Substitutions in a nanobody against a ketosteroid isomerase-related protein

The starting design was a 121-residue nanobody modelled with all three CDR loops against a ketosteroid isomerase-related protein from Actinomycetes. Every structure and binding effect described here was computed, not measured.

Target: MTERDHGVAGPREIVERLRRGLLGEAGAVEFTEDAVYETPFALPGMARRFTGRAAIQRHLADRAAEGMRAALDIREAVATIYDTTDPEVVAFEFDLSGVRSENAAALAGTPFRFTSSIGVLRARDGQIAHWRDFPNFLGGAEAAGALPRLAALLGGQTMP

Starting nanobody: QVQLVESGGGLVQPGGSLRLSCAASGISISSAPVGWYRQAPGKQRELVARSAFDDPAEYADSVKGRFTISRDNDKSTVYLQMNSLKPEDTAVYYCNINRVGYFDFETLDSWGQGTQVTVSS

Numbering runs sequentially along each chain, not by an antibody scheme. CDR1 and CDR2 lay along the target's G45 to T51 stretch and the helix bearing A55 and R58. CDR3 set two aromatic rings, Y102 and F105, against a largely nonpolar surface around target M46 and F137. Each step altered the template, meaning the best design so far. Substituted positions are always the nanobody's, and the residues they touch are the target's.

Step 1 made N98M and R99N in CDR3, where both original residues only grazed G45. The variant's predicted affinity was lower than the template's. It had no reliable pose, and such light contacts did not explain the loss.

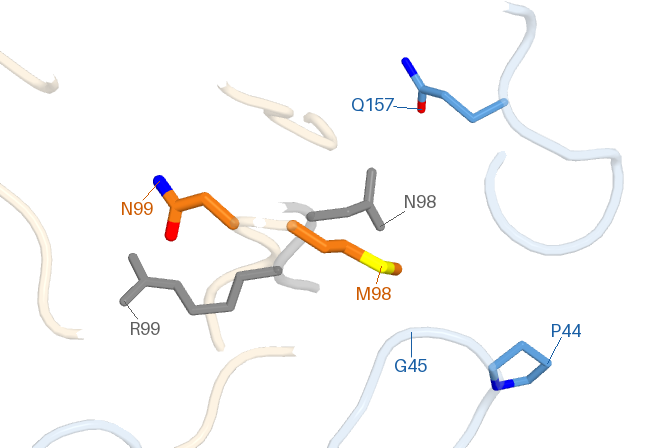
N98M and R99N overlaid on the template's pose near P44, G45 and Q157, with old side chains gray, new ones orange and target residues blue. Dashes in these pictures mark polar contacts in a single prediction; only those that persist from model to model count as bonds in the text.

Step 2 paired S31L in CDR1 with D109Y in CDR3. S31 rested on F50, while D109 had no lasting contact. In the model, this looked like a step backward. Its placement was uncertain; leucine may have crowded a site suited to serine.

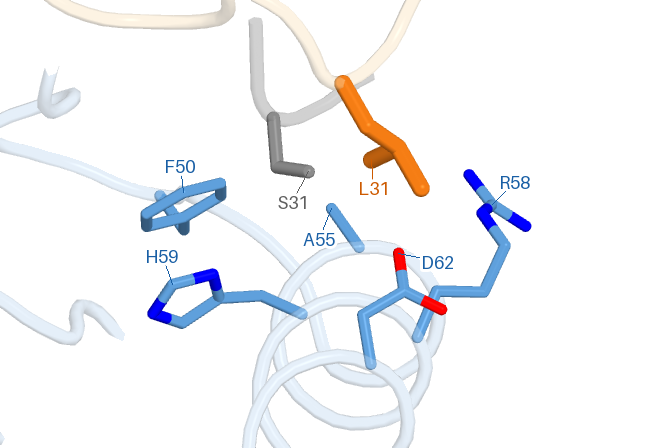
S31L near target F50, R58 and H59.

Step 3 combined F53E, at a CDR2 ring lying on F50 and A55, with R99V, at the edge of G45. The pair was a predicted loss for binding. No clear pose emerged, but a carboxylate would plausibly suit that nonpolar patch poorly.

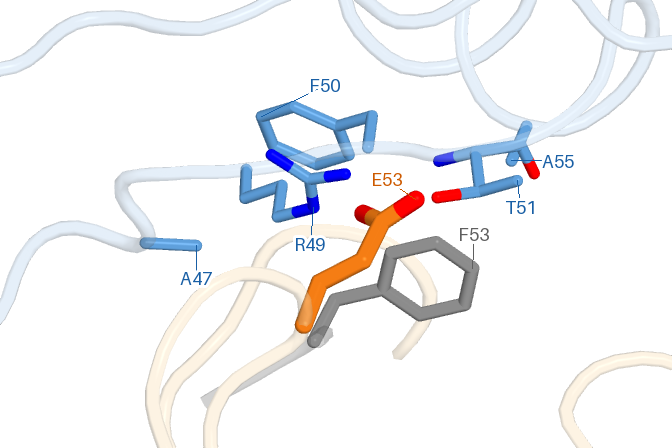
F53E overlaid on the template's pose near target F50 and A55.

Step 4 made Y102R and, away from any steady contact, D109N. Y102 touched M46, H59, R63 and F137 and hydrogen-bonded to the A47 backbone, while its own backbone bonded to E66. The interface was predicted to weaken. The pose was unresolved, though arginine seems a poor substitute for a ring beside H59 and R63.

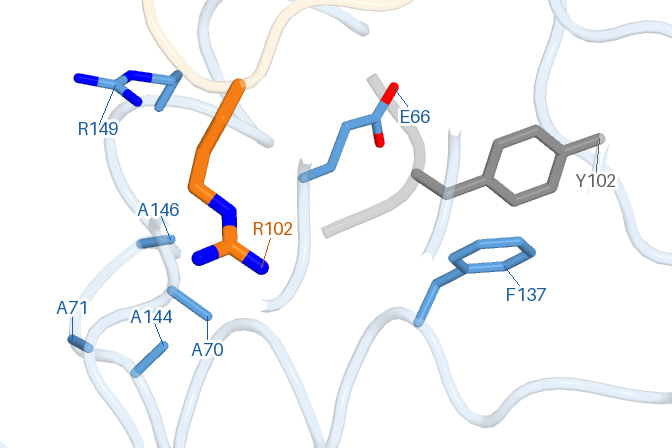
Y102R overlaid on the template's pose near target E66, F137 and R149.

Step 5 tried F103V and D104K. F103 lay against E66 and G67; D104 sat near the like-charged E66 and bonded through its backbone to R149. Per the model, the pair probably impaired recognition. With no dependable pose, any benefit of reversing the charge could not be separated from the loss of the ring.

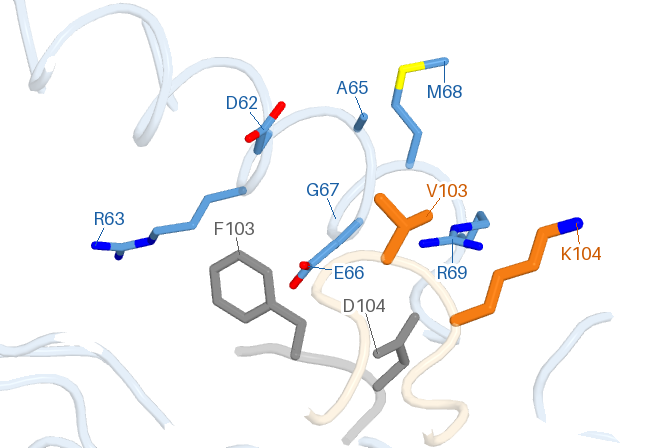
F103V and D104K overlaid on the template's pose near target E66 and G67.

Step 6 joined S30N, at a CDR1 contact with R58, to Y102S, at the ring between M46 and F137. Computed affinity fell. The model could not place the variant, but serine would presumably leave much of the ring's space empty.

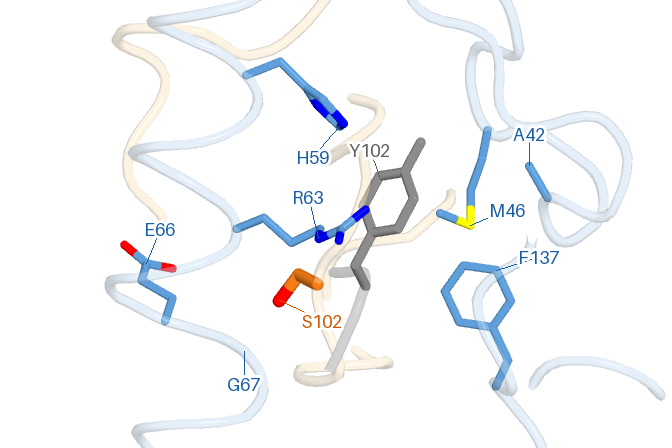
Y102S near target M46, H59, R63 and F137.

Step 7 made D54N and G101R. D54 in CDR2 touched R49 and hydrogen-bonded to both the side chain and backbone of T51, while G101 brushed M46 and E66. The prediction looked like a wash, so the template stayed. The pose was uncertain, though asparagine can offer hydrogen bonds much like aspartate's.

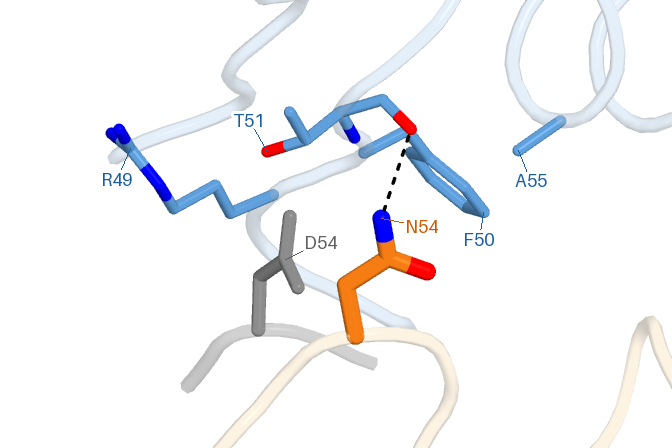
D54N near target R49, F50 and T51.

Step 8 replaced both aspartates, the partners of T51 and R149, through D54L and D104N. This was a computed loss for binding. No trustworthy pose resulted; leucine's side chain cannot hydrogen-bond to T51, which may have mattered.

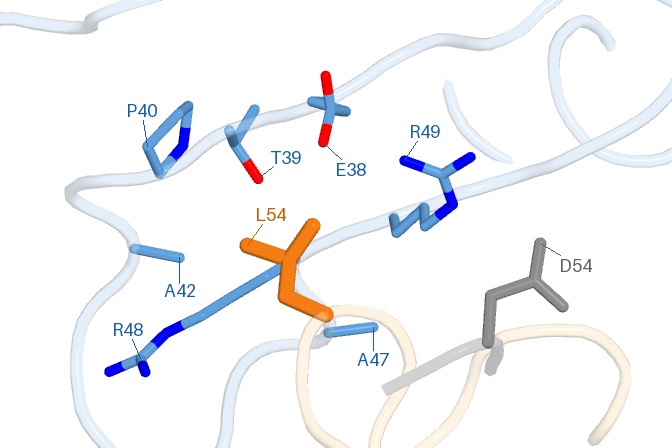
D54L overlaid on the template's pose near target A47, R48 and R49.

Step 9 introduced S31Y, beside F50, and F105L. F105 nestled among L43, M46, F137, A141, A146, R149 and L150. The modelled interface became weaker. Without a firm pose, either the added bulk at 31 or the smaller side chain at 105 could have been responsible.

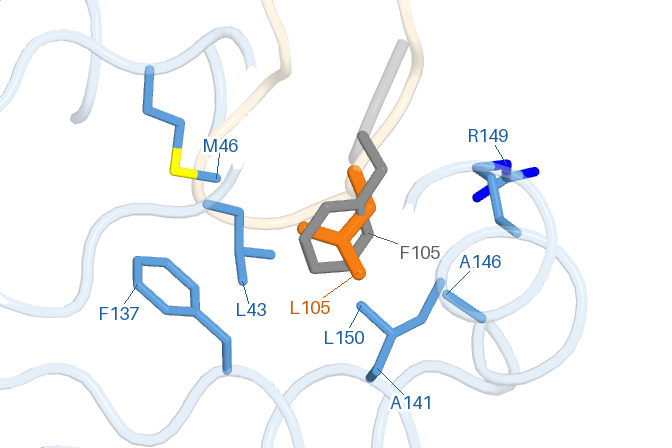
F105L near target L43, M46, F137 and L150.

Step 10 made S30K, next to R58, and F105D, in that same pocket. The model suggested that recognition probably suffered. Placement was unclear, but one substitution risked repelling an arginine and the other burying a charge among nonpolar residues.

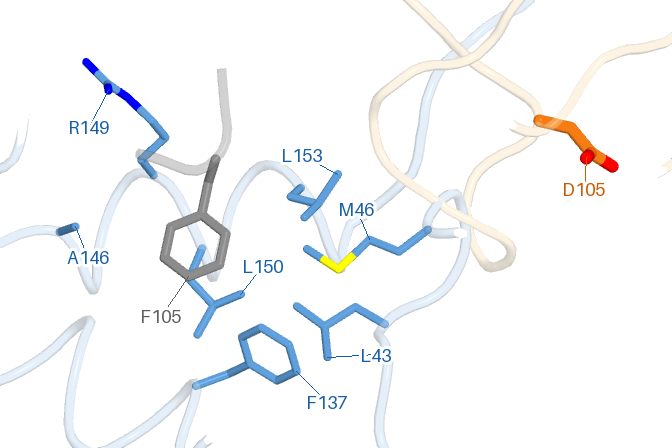
F105D overlaid on the template's pose near target L43, M46 and L150.

Step 11 tried Y102F and D104E, at the residues bonded to A47 and R149. Predicted affinity dropped below the template's. No pose was convincing. The missing hydroxyl, or a longer acid near E66, might have contributed.

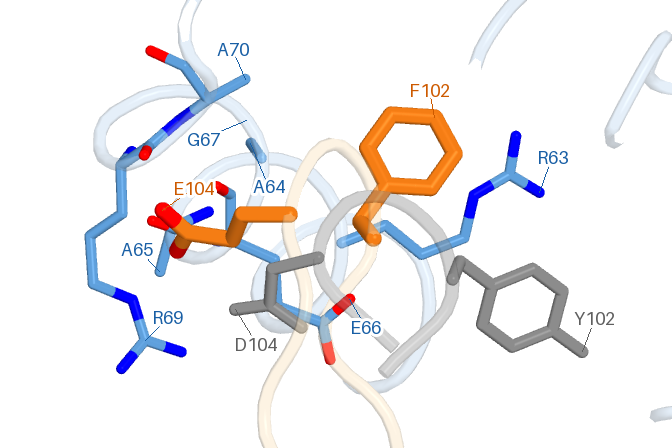
Y102F and D104E overlaid on the template's pose near target R63 and E66.

Step 12 combined D104S, at the acid near E66, with F105I, at the ring near L43 and L150. The computed result looked like a setback. The pose remained undefined, though isoleucine's early branching may have fitted the pocket poorly.

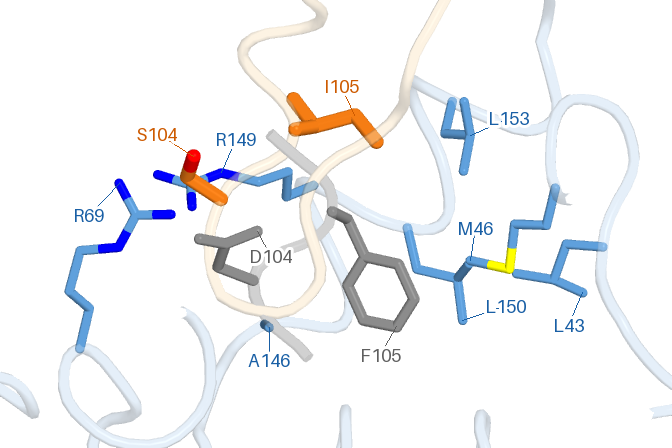
F105I and D104S overlaid on the template's pose near target L43, R149 and L150.

Step 13 revisited Y102F, at the A47 contact, with D104Y, near E66. The pair was predicted to cost binding and had no settled pose. Removing the acid at 104 had again brought no gain, though it was never tested alone.

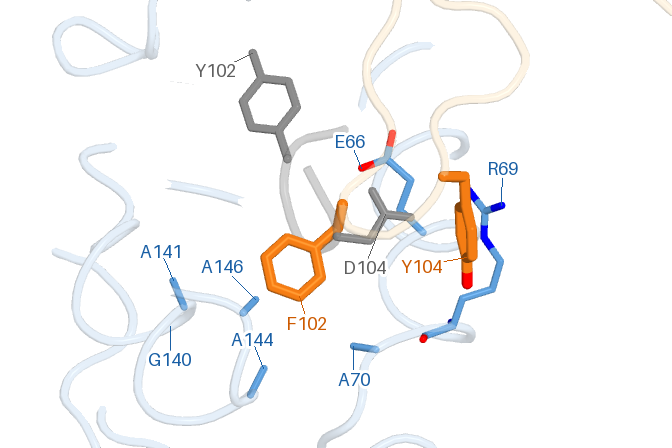
Y102F and D104Y overlaid on the template's pose near target E66, A70 and A144.

Step 14 paired F53Y, at the ring on F50 and A55, with G101R, where glycine skimmed M46 and E66. The predicted interface became stronger, and this variant became the template. Y53 kept the same partners and R101 lay against E66, although the Y102 backbone lost its bond to E66. Arginine beside an acid is a plausible benefit, but G101R had given no net gain alongside D54N.

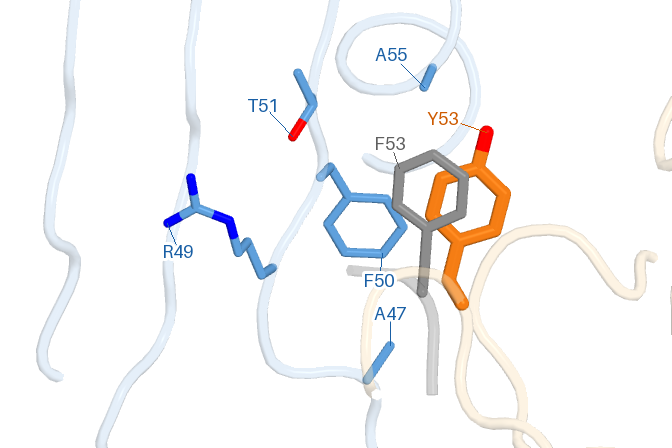
F53Y near target F50, T51 and A55.

Step 15 made D54S and N98Y. D54 touched R49 and F50 and bonded to T51, while N98 hardly reached G45. Per the model, recognition was probably much impaired, and the template stayed. No reliable pose was found; serine may have been too short to maintain the bonds to T51.

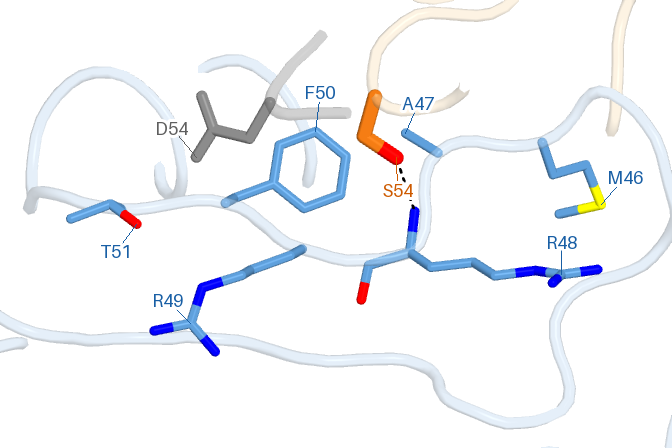
D54S near target R49, F50 and T51.

Step 16 combined the reversion R101G, at the E66 contact, with F105L, in the nonpolar pocket. Predicted affinity was similar, and neither was kept. G101 only skimmed M46 and E66, the Y102 backbone regained its bond to E66, and L105 touched just R149 and L150. Leucine thus seemed tolerable here despite its smaller footprint.

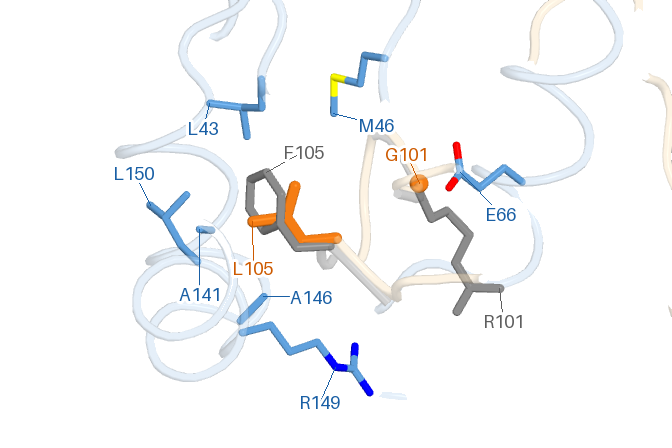
F105L and R101G near target E66, R149 and L150.

Step 17 made Y53G, at the ring on F50 and A55, and N98Y, at the faint G45 contact. In the model this looked like a large improvement, and it became the template. Y98 reached G45, Q157, M159 and P160 and hydrogen-bonded to Q157. G53 only grazed A47, R49 and F50, while nanobody D55 gained contact with A47. The tyrosine probably helped by engaging the target's C-terminal tail, and glycine may have let CDR2 settle closer. The contrast with step 15 suggested that N98Y's value depended on what happened in CDR2.

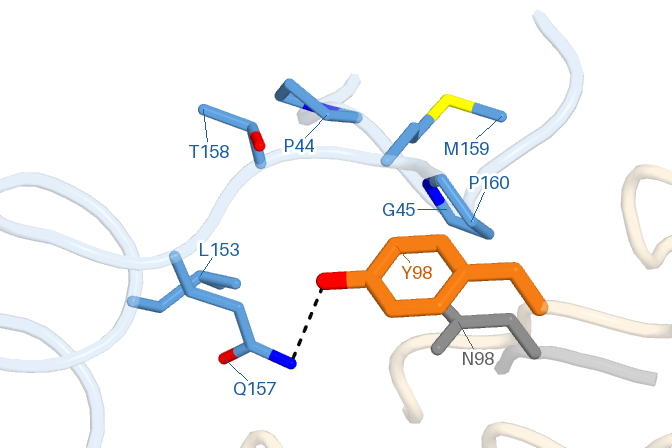
N98Y near target G45, Q157, M159 and P160.

Step 18 tried V100T with F105L. V100 touched G45, M46 and L153 and shared a backbone hydrogen bond with G45; F105 still filled its pocket. The pair was a predicted gain for binding and was kept. T100 retained the G45 bond and added one to the P44 backbone, while L105 touched L43, R149, L150 and the L153 that position 100 had released. Nanobody Y98 also gained P44, and F103 gained P135 and F137. Threonine's hydroxyl likely suited the loop's exposed backbone, though the gain belonged to the pair.

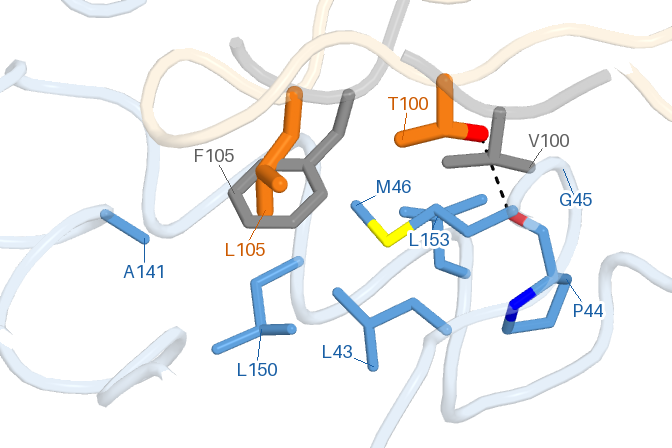
F105L and V100T near target L43, P44, G45 and L153.

This was the best design overall, carrying F53G, N98Y, V100T, G101R and F105L relative to the start. It was predicted to bind far better, with a confidently modelled interface.

Final nanobody: QVQLVESGGGLVQPGGSLRLSCAASGISISSAPVGWYRQAPGKQRELVARSAGDDPAEYADSVKGRFTISRDNDKSTVYLQMNSLKPEDTAVYYCNIYRTRYFDLETLDSWGQGTQVTVSS

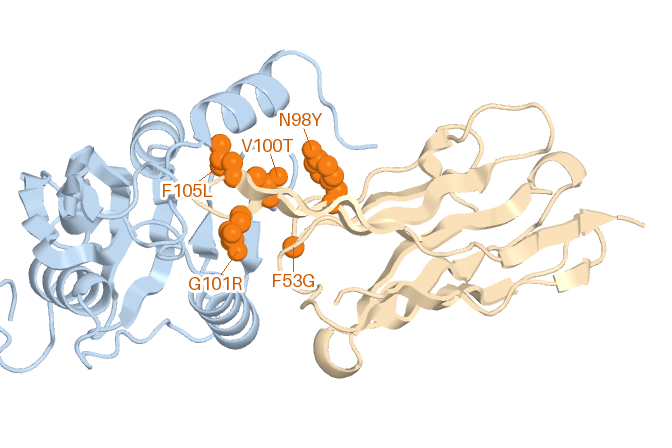
The final complex, with the target pale blue, the nanobody pale orange and side chains that differ from the start as orange spheres.

The predictions favored a binder that grips the target's P44 to T51 stretch and covers the nonpolar surfaces beside it. In CDR3, that meant tyrosine at 98 against the tail's M159 and P160, threonine at 100 bonding to the loop backbone, aromatic rings at 102 and 103 around F137, and leucine or phenylalanine at 105 near L43 and L150. Nanobody R99 and R101 met the acidic target E66. In CDR2, the favored design had glycine at 53 and aspartates at 54 and 55 bonding along target R48 to T51. Serines at 30 and 31 bonded to target D62 and H59, while framework Y37, R50 and W111 helped hold the tail and framework D74 paired with target R58.

The predictions disfavored variants with acids at 53 or 105, larger residues at 30 or 31, leucine or serine at 54, or any tested replacement of Y102 or D104. Because substitutions always came in pairs, these are cautions about combinations more than rules for single residues.